The target was the PTS lactose/cellobiose transporter subunit IIA from Clostridium sp.

Target sequence: MESLEMFCVQIISNVGLARSNYIEAINKAREEDFKGAEECIASGKEKFLKGHELHLELFKNEENSNMSISTSVLLMHAEDQLMSAEGFKIIAEELIESYKRINNIEKIIKCES

Starting minibinder: NDAAVSMVLEEIRDAVRTVARVMKELGGDDLEEAAEEAEEFLDRALEVTREVFADNGIDVDEDEELFAEARAQAKREIREIAAEAADDDDDD

Predicted complex (target, then binder):
């Protein structure tokens, strides 16, 4: 019960760090630091995996016969944060590719001028 | 870094507000006890969050003001929730 709540807090905290890394990857790609952007993606994936493993472990090791309503709502909140972080990863990966394409076009234009 | 810490702490405050509203709705007329339980949850949640940051190499000692600000704001929010007029959406 209380340990379940703290598992949910651990999930929220870990996936929050993942989301922060995905946002930082976008910032680095905008600055044309594509290697740094990919490193942030990798770091974010590692933190997301930790949150996902905690989520899976919660269901493996916990009997769910008497979960309180407050714990159930907190778990739903933690699951929302998992989905949000995965969404940010997808967006960050697409933006990195977009910035790479823009950078390549700018280089071609400069060479032709 | 401060931006990552601030963002995670904002998410923790969201979770705390959610728990506080549930505790108030289920607590009946004992609003003080519900608020106290939410404050206990807040302090335990912040402690766990510090541990997660430390496990990820984030030096939380450099961000103690952010933690103190998040705690103070969350405590105010818990008390605001407790002081809100009784839910009047029963008539919908």
């Amino acid at each position: 019960m209380e340990s379940l709540e703290m598992f949910c807090v651990q999930i929220i905290s870990n996936v929050g760090l993942a989301r922060s890394n995905y946002i930082e990857a976008i910032n680095k790609a905008r600055e044309e630091d594509f290697k740094g952007a990919e490193e942030c993606i990798a770091s974010g994936k590692e933190k997301f995996l930790k949150g996902h493993e905690l989520h899976l472990e919660l269901f493996k090791n916990e009997e769910n016969s008497n979960m309180s309503i407050s714990t159930s709502v907190l778990l739903m909140h933690a699951e929302d944060q998992l989905m949000s972080a995965e969404g940010f990863k997808i967006i960050a990966e697409e933006l990195i590719e977009s910035y790479k394409r823009i950078n390549n076009i700018e280089k071609i234009i400069k060479c032709e001028s | 870094n401060d931006a990552a810490v601030s963002m995670v702490l904002e998410e923790i405050r969201d979770a705390v507000r959610t728990v506080a509203r549930v505790m108030k709705e289920l607590g009946g007329d004992d609003l003080e006890e519900a608020a106290e339980e939410a404050e206990e949850f807040l302090d335990r949640a912040l402690e766990v969050t510090r541990e997660v940051f430390a496990d990820n190499g984030i030096d939380v000692d450099e961000d103690e003001e952010l933690f103190a600000e998040a705690r103070a704001q969350a405590k105010r929010e818990i008390r605001e929730i407790a002081a809100e007029a009784a839910d009047d959406d029963d008539d919908d």

All structures and outcomes below were computed predictions, and none was confirmed by experiment.

## Round 1: Three tyrosines

Compared with the starting design, the first running best, Met7Tyr, Val8Tyr and Val22Tyr in binder helix 1 gave far weaker predicted binding. The variant could not be placed reliably on the target. Val8 had fitted against target Ser13, Gly16 and Leu17, where a ring may have been too bulky.

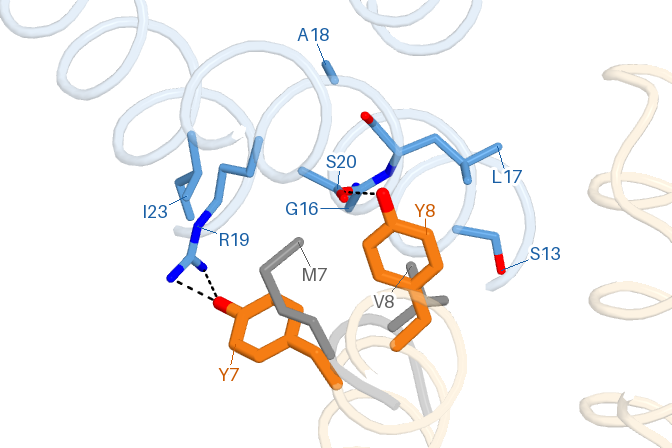
Val8Tyr and Met7Tyr near target Gly16, Leu17 and Arg19, with old side chains gray, new ones orange and target residues blue. Dashes in these pictures mark polar contacts in a single prediction; some don't hold up in repeat predictions, and the text doesn't count them.

## Round 2: A charge reversal and two hydroxyls

Glu11Arg, Ala15Ser and Val22Thr in helix 1 were flagged as probably binding more loosely than the running best. Glu11's salt bridge to target Arg19 gave way to two neighboring positive charges, presumably repulsive. Ser15 gained a hydrogen bond to target His77, but Thr22 lost valine's contacts with target Ile69 and Val73.

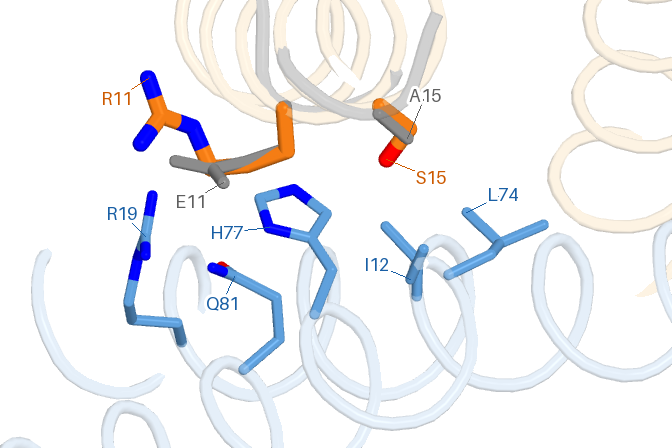
Glu11Arg and Ala15Ser near target Arg19, His77 and Gln81.

## Round 3: Threonine at position 15

Ala15Thr alone appeared detrimental to predicted binding. Alanine had only grazed target Ile12, Leu74 and His77, whereas threonine pressed against Ile12 and hydrogen-bonded to His77. The binder's own Ile12, however, lost its contact with target Ile12, suggesting that the larger residue crowded a useful neighbor.

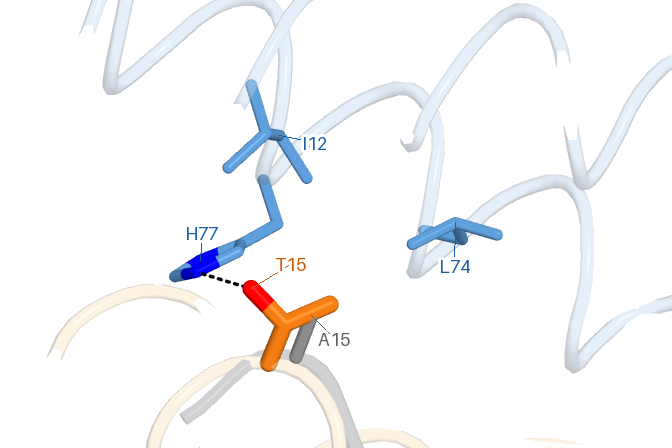
Ala15Thr among target Ile12, Leu74 and His77.

## Round 4: Positions 7, 48 and 53

Against the target, the form with Met7Gln, Val48Met and Phe53Val was predicted to perform worse than the running best. In helix 2, Met48 kept valine's partners, but Val53 no longer reached target Leu17, and binder Ile58 also let go of it. Uncovering that leucine was a plausible cost, although Gln7 also lost methionine's packing against target Arg19.

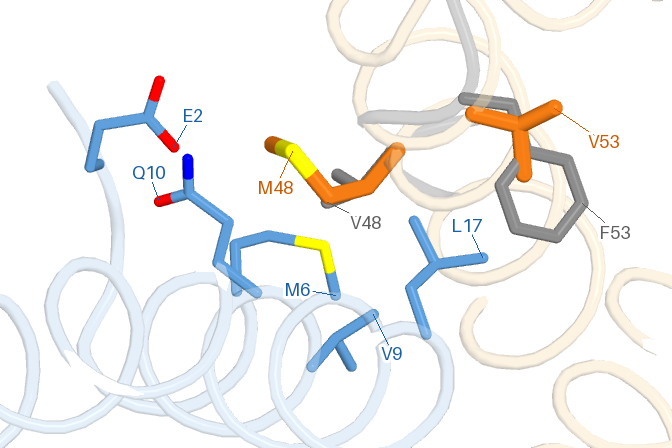
Val48Met and Phe53Val near target Met6, Val9 and Leu17.

## Round 5: Positions 15, 41 and 52

Relative to the running best, Ala15Val, Phe41Tyr and Val52Ser gave much weaker computed binding. No dependable complex emerged, so contacts could not explain the result. Crowding at position 15 would have been consistent with round 3.

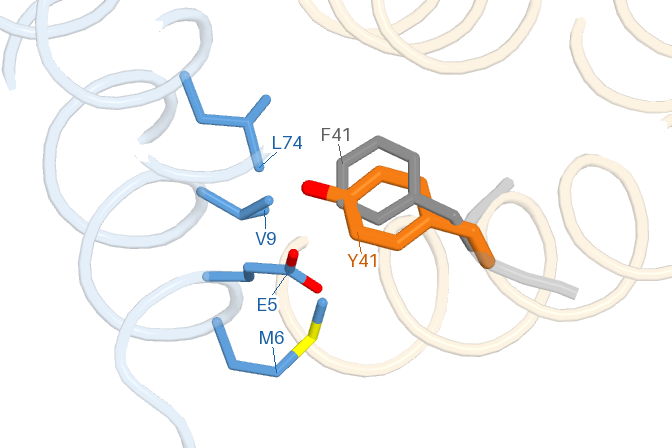
Phe41Tyr near target Glu5, Met6, Val9 and Leu74.

## Round 6: Side-chain lengths

Glu11Asp, Val22Ile and Val52Ala were predicted to loosen binding. Asp11 kept the salt bridge to target Arg19 but lost the hydrogen bond to Gln81, and Ile22 retained valine's partners. Ala52 gave up close packing against target Gln10, Ser13 and Asn14. These losses perhaps outweighed binder Asn56's new hydrogen bonds to target Asn14 and Lys50.

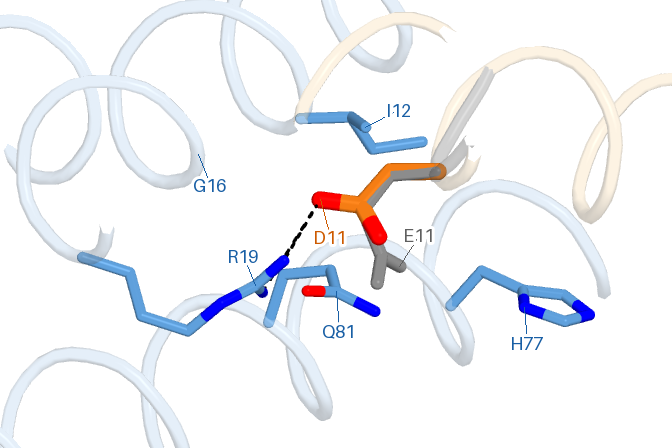
Glu11Asp near target Arg19 and Gln81.

## Round 7: Positions 8, 12 and 26

Val8Thr, Ile12Met and Leu26Ile in helix 1 appeared highly detrimental to modelled binding. Thr8 hydrogen-bonded to the backbone of target Gly16 but lost Leu17, and Ile26 lost target Ile69. Met12 reached further, to target Val9 and Ser13, apparently without making up for the missing hydrophobic contacts.

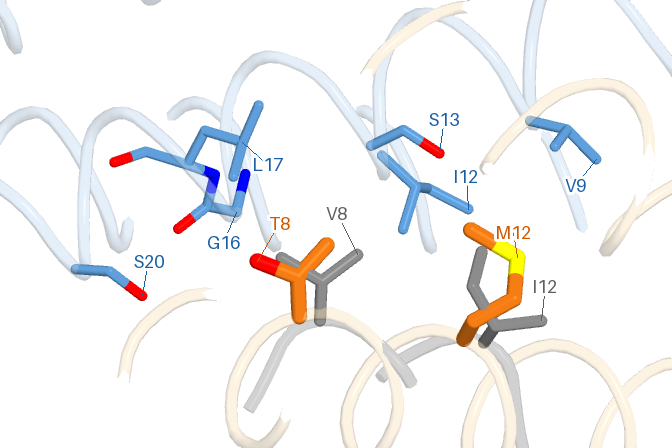
Val8Thr and Ile12Met near target Val9, Ser13, Gly16 and Leu17.

## Round 8: Proline in helix 2

The Ala45Pro form was predicted to perform on a par with the running best, and was not kept. Proline retained alanine's contact with target Val9 and added Met6, while binder Phe41 lost Val9. Small gains and losses across the interface seemed to cancel.

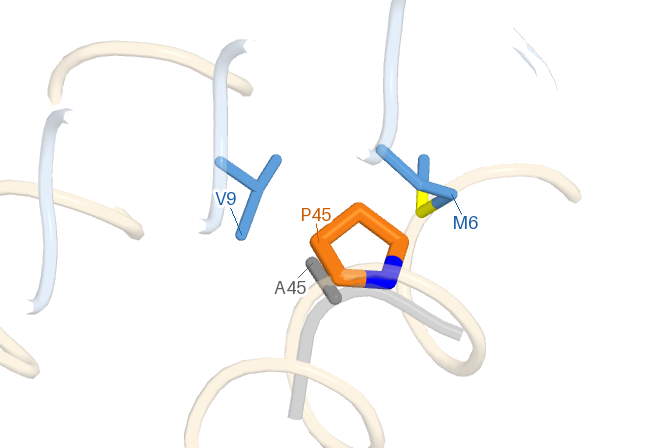
Ala45Pro beside target Met6 and Val9.

## Round 9: Aspartate at position 18

Set against the running best, still the starting design, Thr18Asp gave stronger predicted binding and was carried forward. This helix 1 threonine had merely brushed target Val73, whereas aspartate hydrogen-bonded to target His77. A carboxylate is a good acceptor for a histidine ring NH, which probably explained the gain, despite binder Val22 losing target Ser70 and Val73.

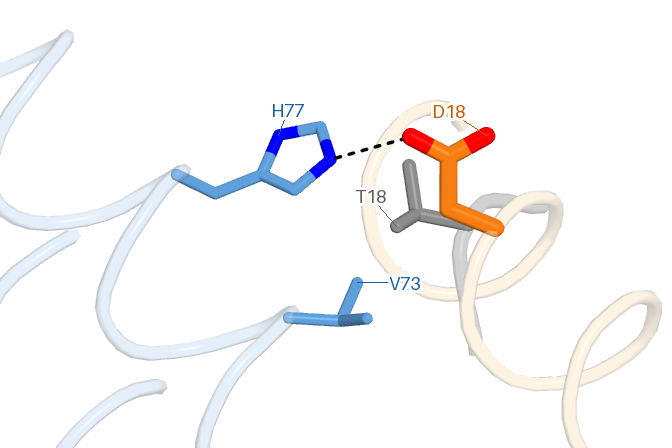
Thr18Asp beside target Val73 and His77.

## Round 10: The start of helix 1

Ala4Lys, Val8Phe and Glu11Asn were flagged in prediction as binding far more loosely than the running best. As with Tyr8 earlier, no reliable binding arrangement was found, again suggesting too little room for a ring opposite target Gly16. Asn11 also removed the charge that had paired with target Arg19.

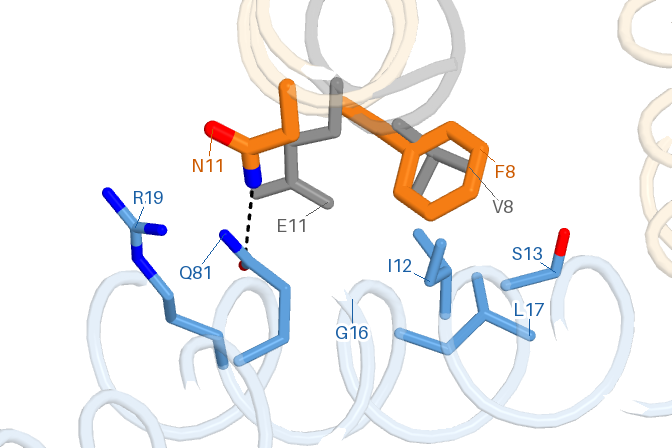
Val8Phe and Glu11Asn near target Gly16, Leu17 and Arg19.

## Round 11: Positions 4, 8 and 19

Ala4Val, Val8Ile and Val19Ser appeared inconsequential for predicted binding and were set aside. Ile8 kept all of valine's partners, suggesting that a modest aliphatic extension fitted. Val4 gained packing against target Ser20, and Ser19 hydrogen-bonded to the backbone of target Ser70, but binder Met7 lost Ser20 and binder Ile58 lost target Leu17.

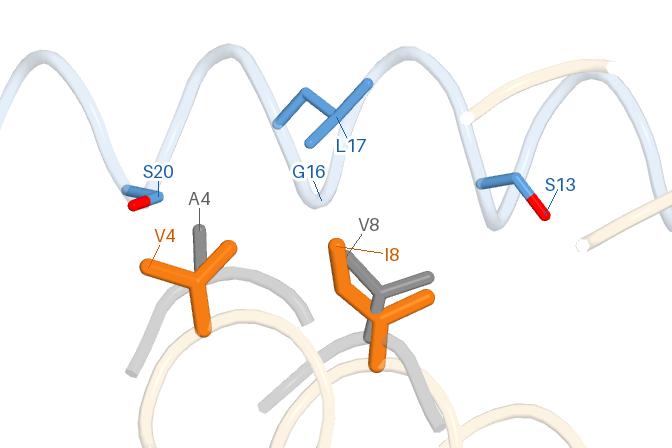
Val8Ile and Ala4Val near target Ser13, Gly16, Leu17 and Ser20.

## Round 12: Positions 11, 26 and 27

The form with Glu11Asp, Leu26Gln and Gly27Ala was predicted to outperform the running best, and replaced it. Asp11 preserved the contacts with target Arg19 and Gln81, Gln26 eased away from target Ile69, and binder Asp18 settled against target His77. Ala27 made no lasting contact, but may have steadied helix 1, since alanine favors helices more than glycine does. No single swap could be credited.

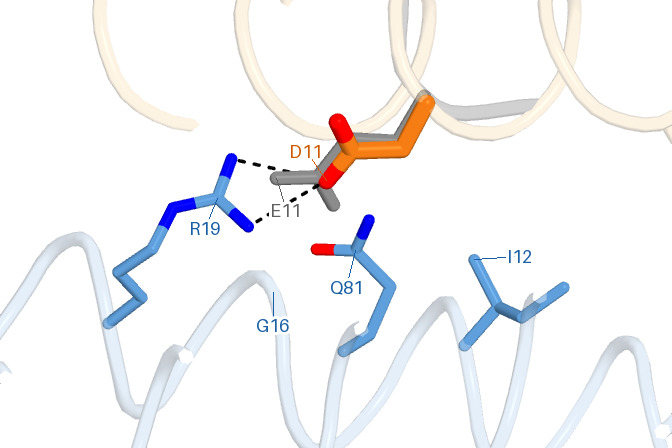
Glu11Asp near target Ile12, Gly16, Arg19 and Gln81.

## Round 13: Both helices and a loop

Compared with the running best, Ile12Leu, Ala45Ser and Ile58Tyr gave equivalent computed binding and were not adopted. Leu12 traded target Ile12 for Val9, Ser45 stayed against that same valine, and Tyr58 in the loop still covered target Leu17. Packing seemed to have been redistributed without net gain.

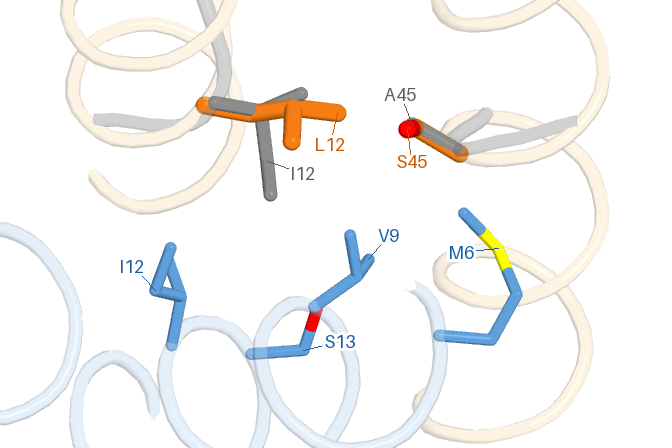
Ile12Leu and Ala45Ser near target Val9 and Ile12.

## Round 14: Positions 11, 14 and 41

Asp11Pro, Asp14Glu and Phe41Asn were predicted to leave binding indistinguishable from the running best, which stayed in place. Pro11 lost the salt bridge but lay against target Ile12 and Gln81, while Glu14 remained peripheral. Asn41 exchanged target Glu5, Met6 and Leu74 for Met1. Neither the bridge nor the ring seemed indispensable, perhaps because binder Val19 gained target Ser70 and Val73.

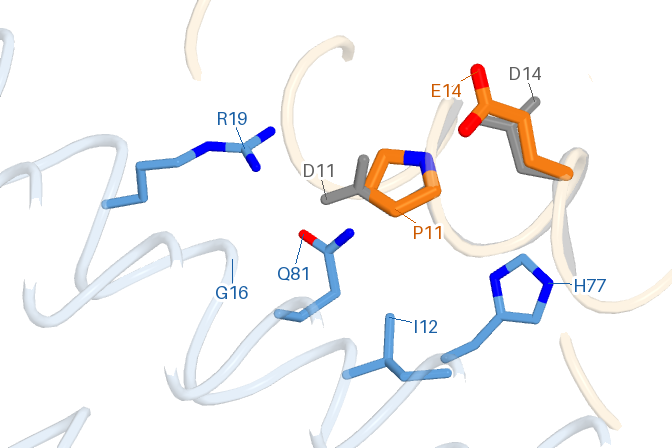
Asp11Pro and Asp14Glu near target Arg19, His77 and Gln81.

## Round 15: Positions 12, 26 and 41

Ile12Val, Gln26Arg and Phe41Tyr appeared harmful to predicted binding. The shorter Val12 scarcely reached target Ile12, and Tyr41 lost target Met6, although Arg26 gained packing against target Ile69. Thinner hydrophobic contact at position 12 was one possible cause.

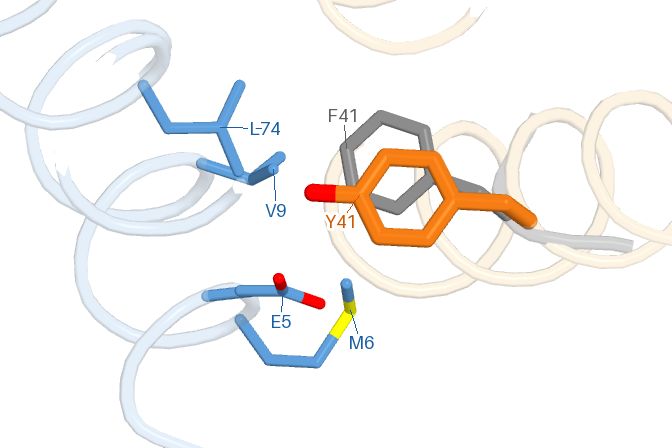
Phe41Tyr beside target Glu5, Met6 and Leu74.

## Round 16: Positions 10, 22 and 41

Against the target, the form with Glu10Asn, Val22Ser and Phe41Leu was predicted to perform better, and it became the running best. Position 10 stayed off the interface, Ser22 kept target Ile69 but lost Ser70, and Leu41 kept target Glu5 and Leu74 but lost Met6. The smaller residues may have let their neighbors approach: binder Val19 gained target Ser70 and Val73, and binder Gln26 gained target Ile69.

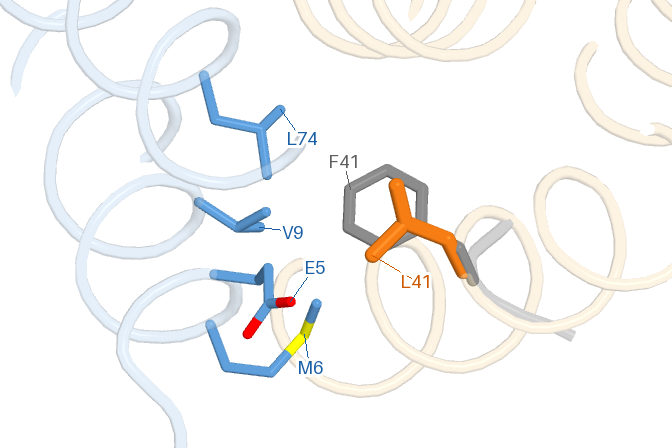
Phe41Leu near target Glu5, Met6, Val9 and Leu74.

## Round 17: Glutamine at position 7

Met7Gln matched the running best in predicted binding and was not retained. Methionine had lain across target Arg19, Ser20 and Ile23, whereas glutamine only skimmed Arg19. That packing apparently contributed little, which pointed to the helix 2 swaps as the likelier cost in round 4.

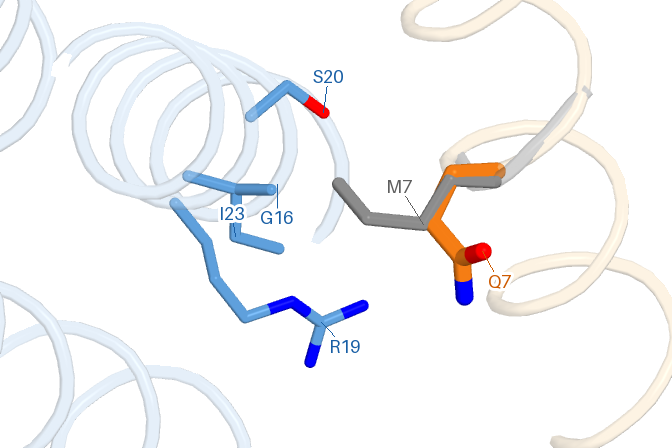
Met7Gln near target Arg19, Ser20 and Ile23.

## Round 18: Helix 2 and the following loop

Ala45Pro, Asn56Asp and Ile58Leu were expected from the modelling to bind far more loosely than the running best. Asp56 added a salt bridge to target Lys47, while Leu58 largely withdrew from target Leu17. Ala45Pro had been neutral in an earlier background, so poorer cover of Leu17, with a charge placed against it, was a plausible cause. The contacts did not fully explain so large a drop.

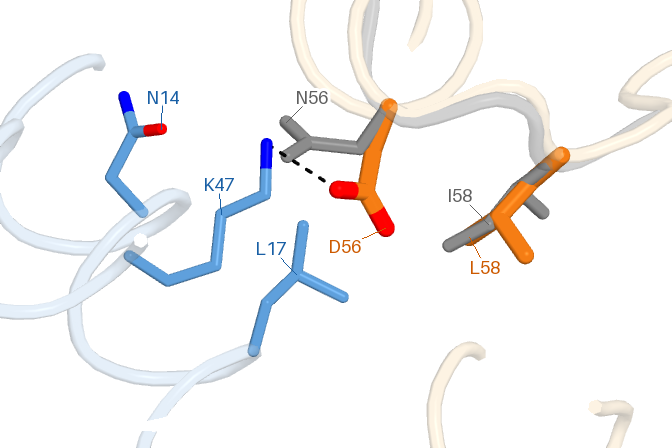
Asn56Asp and Ile58Leu near target Asn14, Leu17 and Lys47.

## What the predictions favored

The overall best design came from round 16 and was predicted to bind far better than the start. It carried Glu10Asn, Glu11Asp, Thr18Asp, Val22Ser, Leu26Gln, Gly27Ala and Phe41Leu.

Final sequence: NDAAVSMVLNDIRDAVRDVARSMKEQAGDDLEEAAEEAEELLDRALEVTREVFADNGIDVDEDEELFAEARAQAKREIREIAAEAADDDDDD

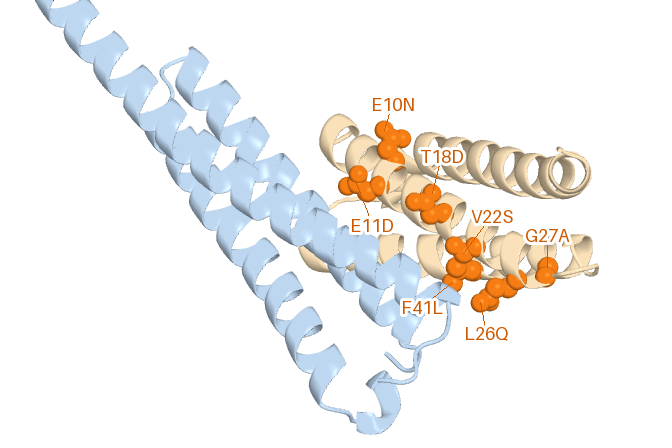
The final complex, with the target pale blue, the binder pale orange and side chains that differ from the start as orange spheres.

In binder helix 1, the predictions favored aspartate at 18 facing target His77, the only gain traced to a single swap. Around it they favored compact nonpolar packing: valine or isoleucine at 8, isoleucine or leucine at 12, and alanine at 15. An acid at 11 suited target Arg19 but was replaceable, while 7, 19, 22 and 26 tolerated polar residues.

In helix 2 and the loop, the favored design kept hydrophobic residues at 48 and 52 along the target helix from Met6 to Asn14, and at 53 and 58 over target Leu17. Leucine sufficed at 41, and Thr49, never varied, hydrogen-bonded to target Ser13.

The predictions disfavored enlarging position 15 and, on the less certain evidence of combined swaps, placing a ring or threonine at 8, setting a positive charge at 11, or uncovering target Leu17. An added hydrogen bond or salt bridge was often not enough when nearby hydrophobic packing was lost.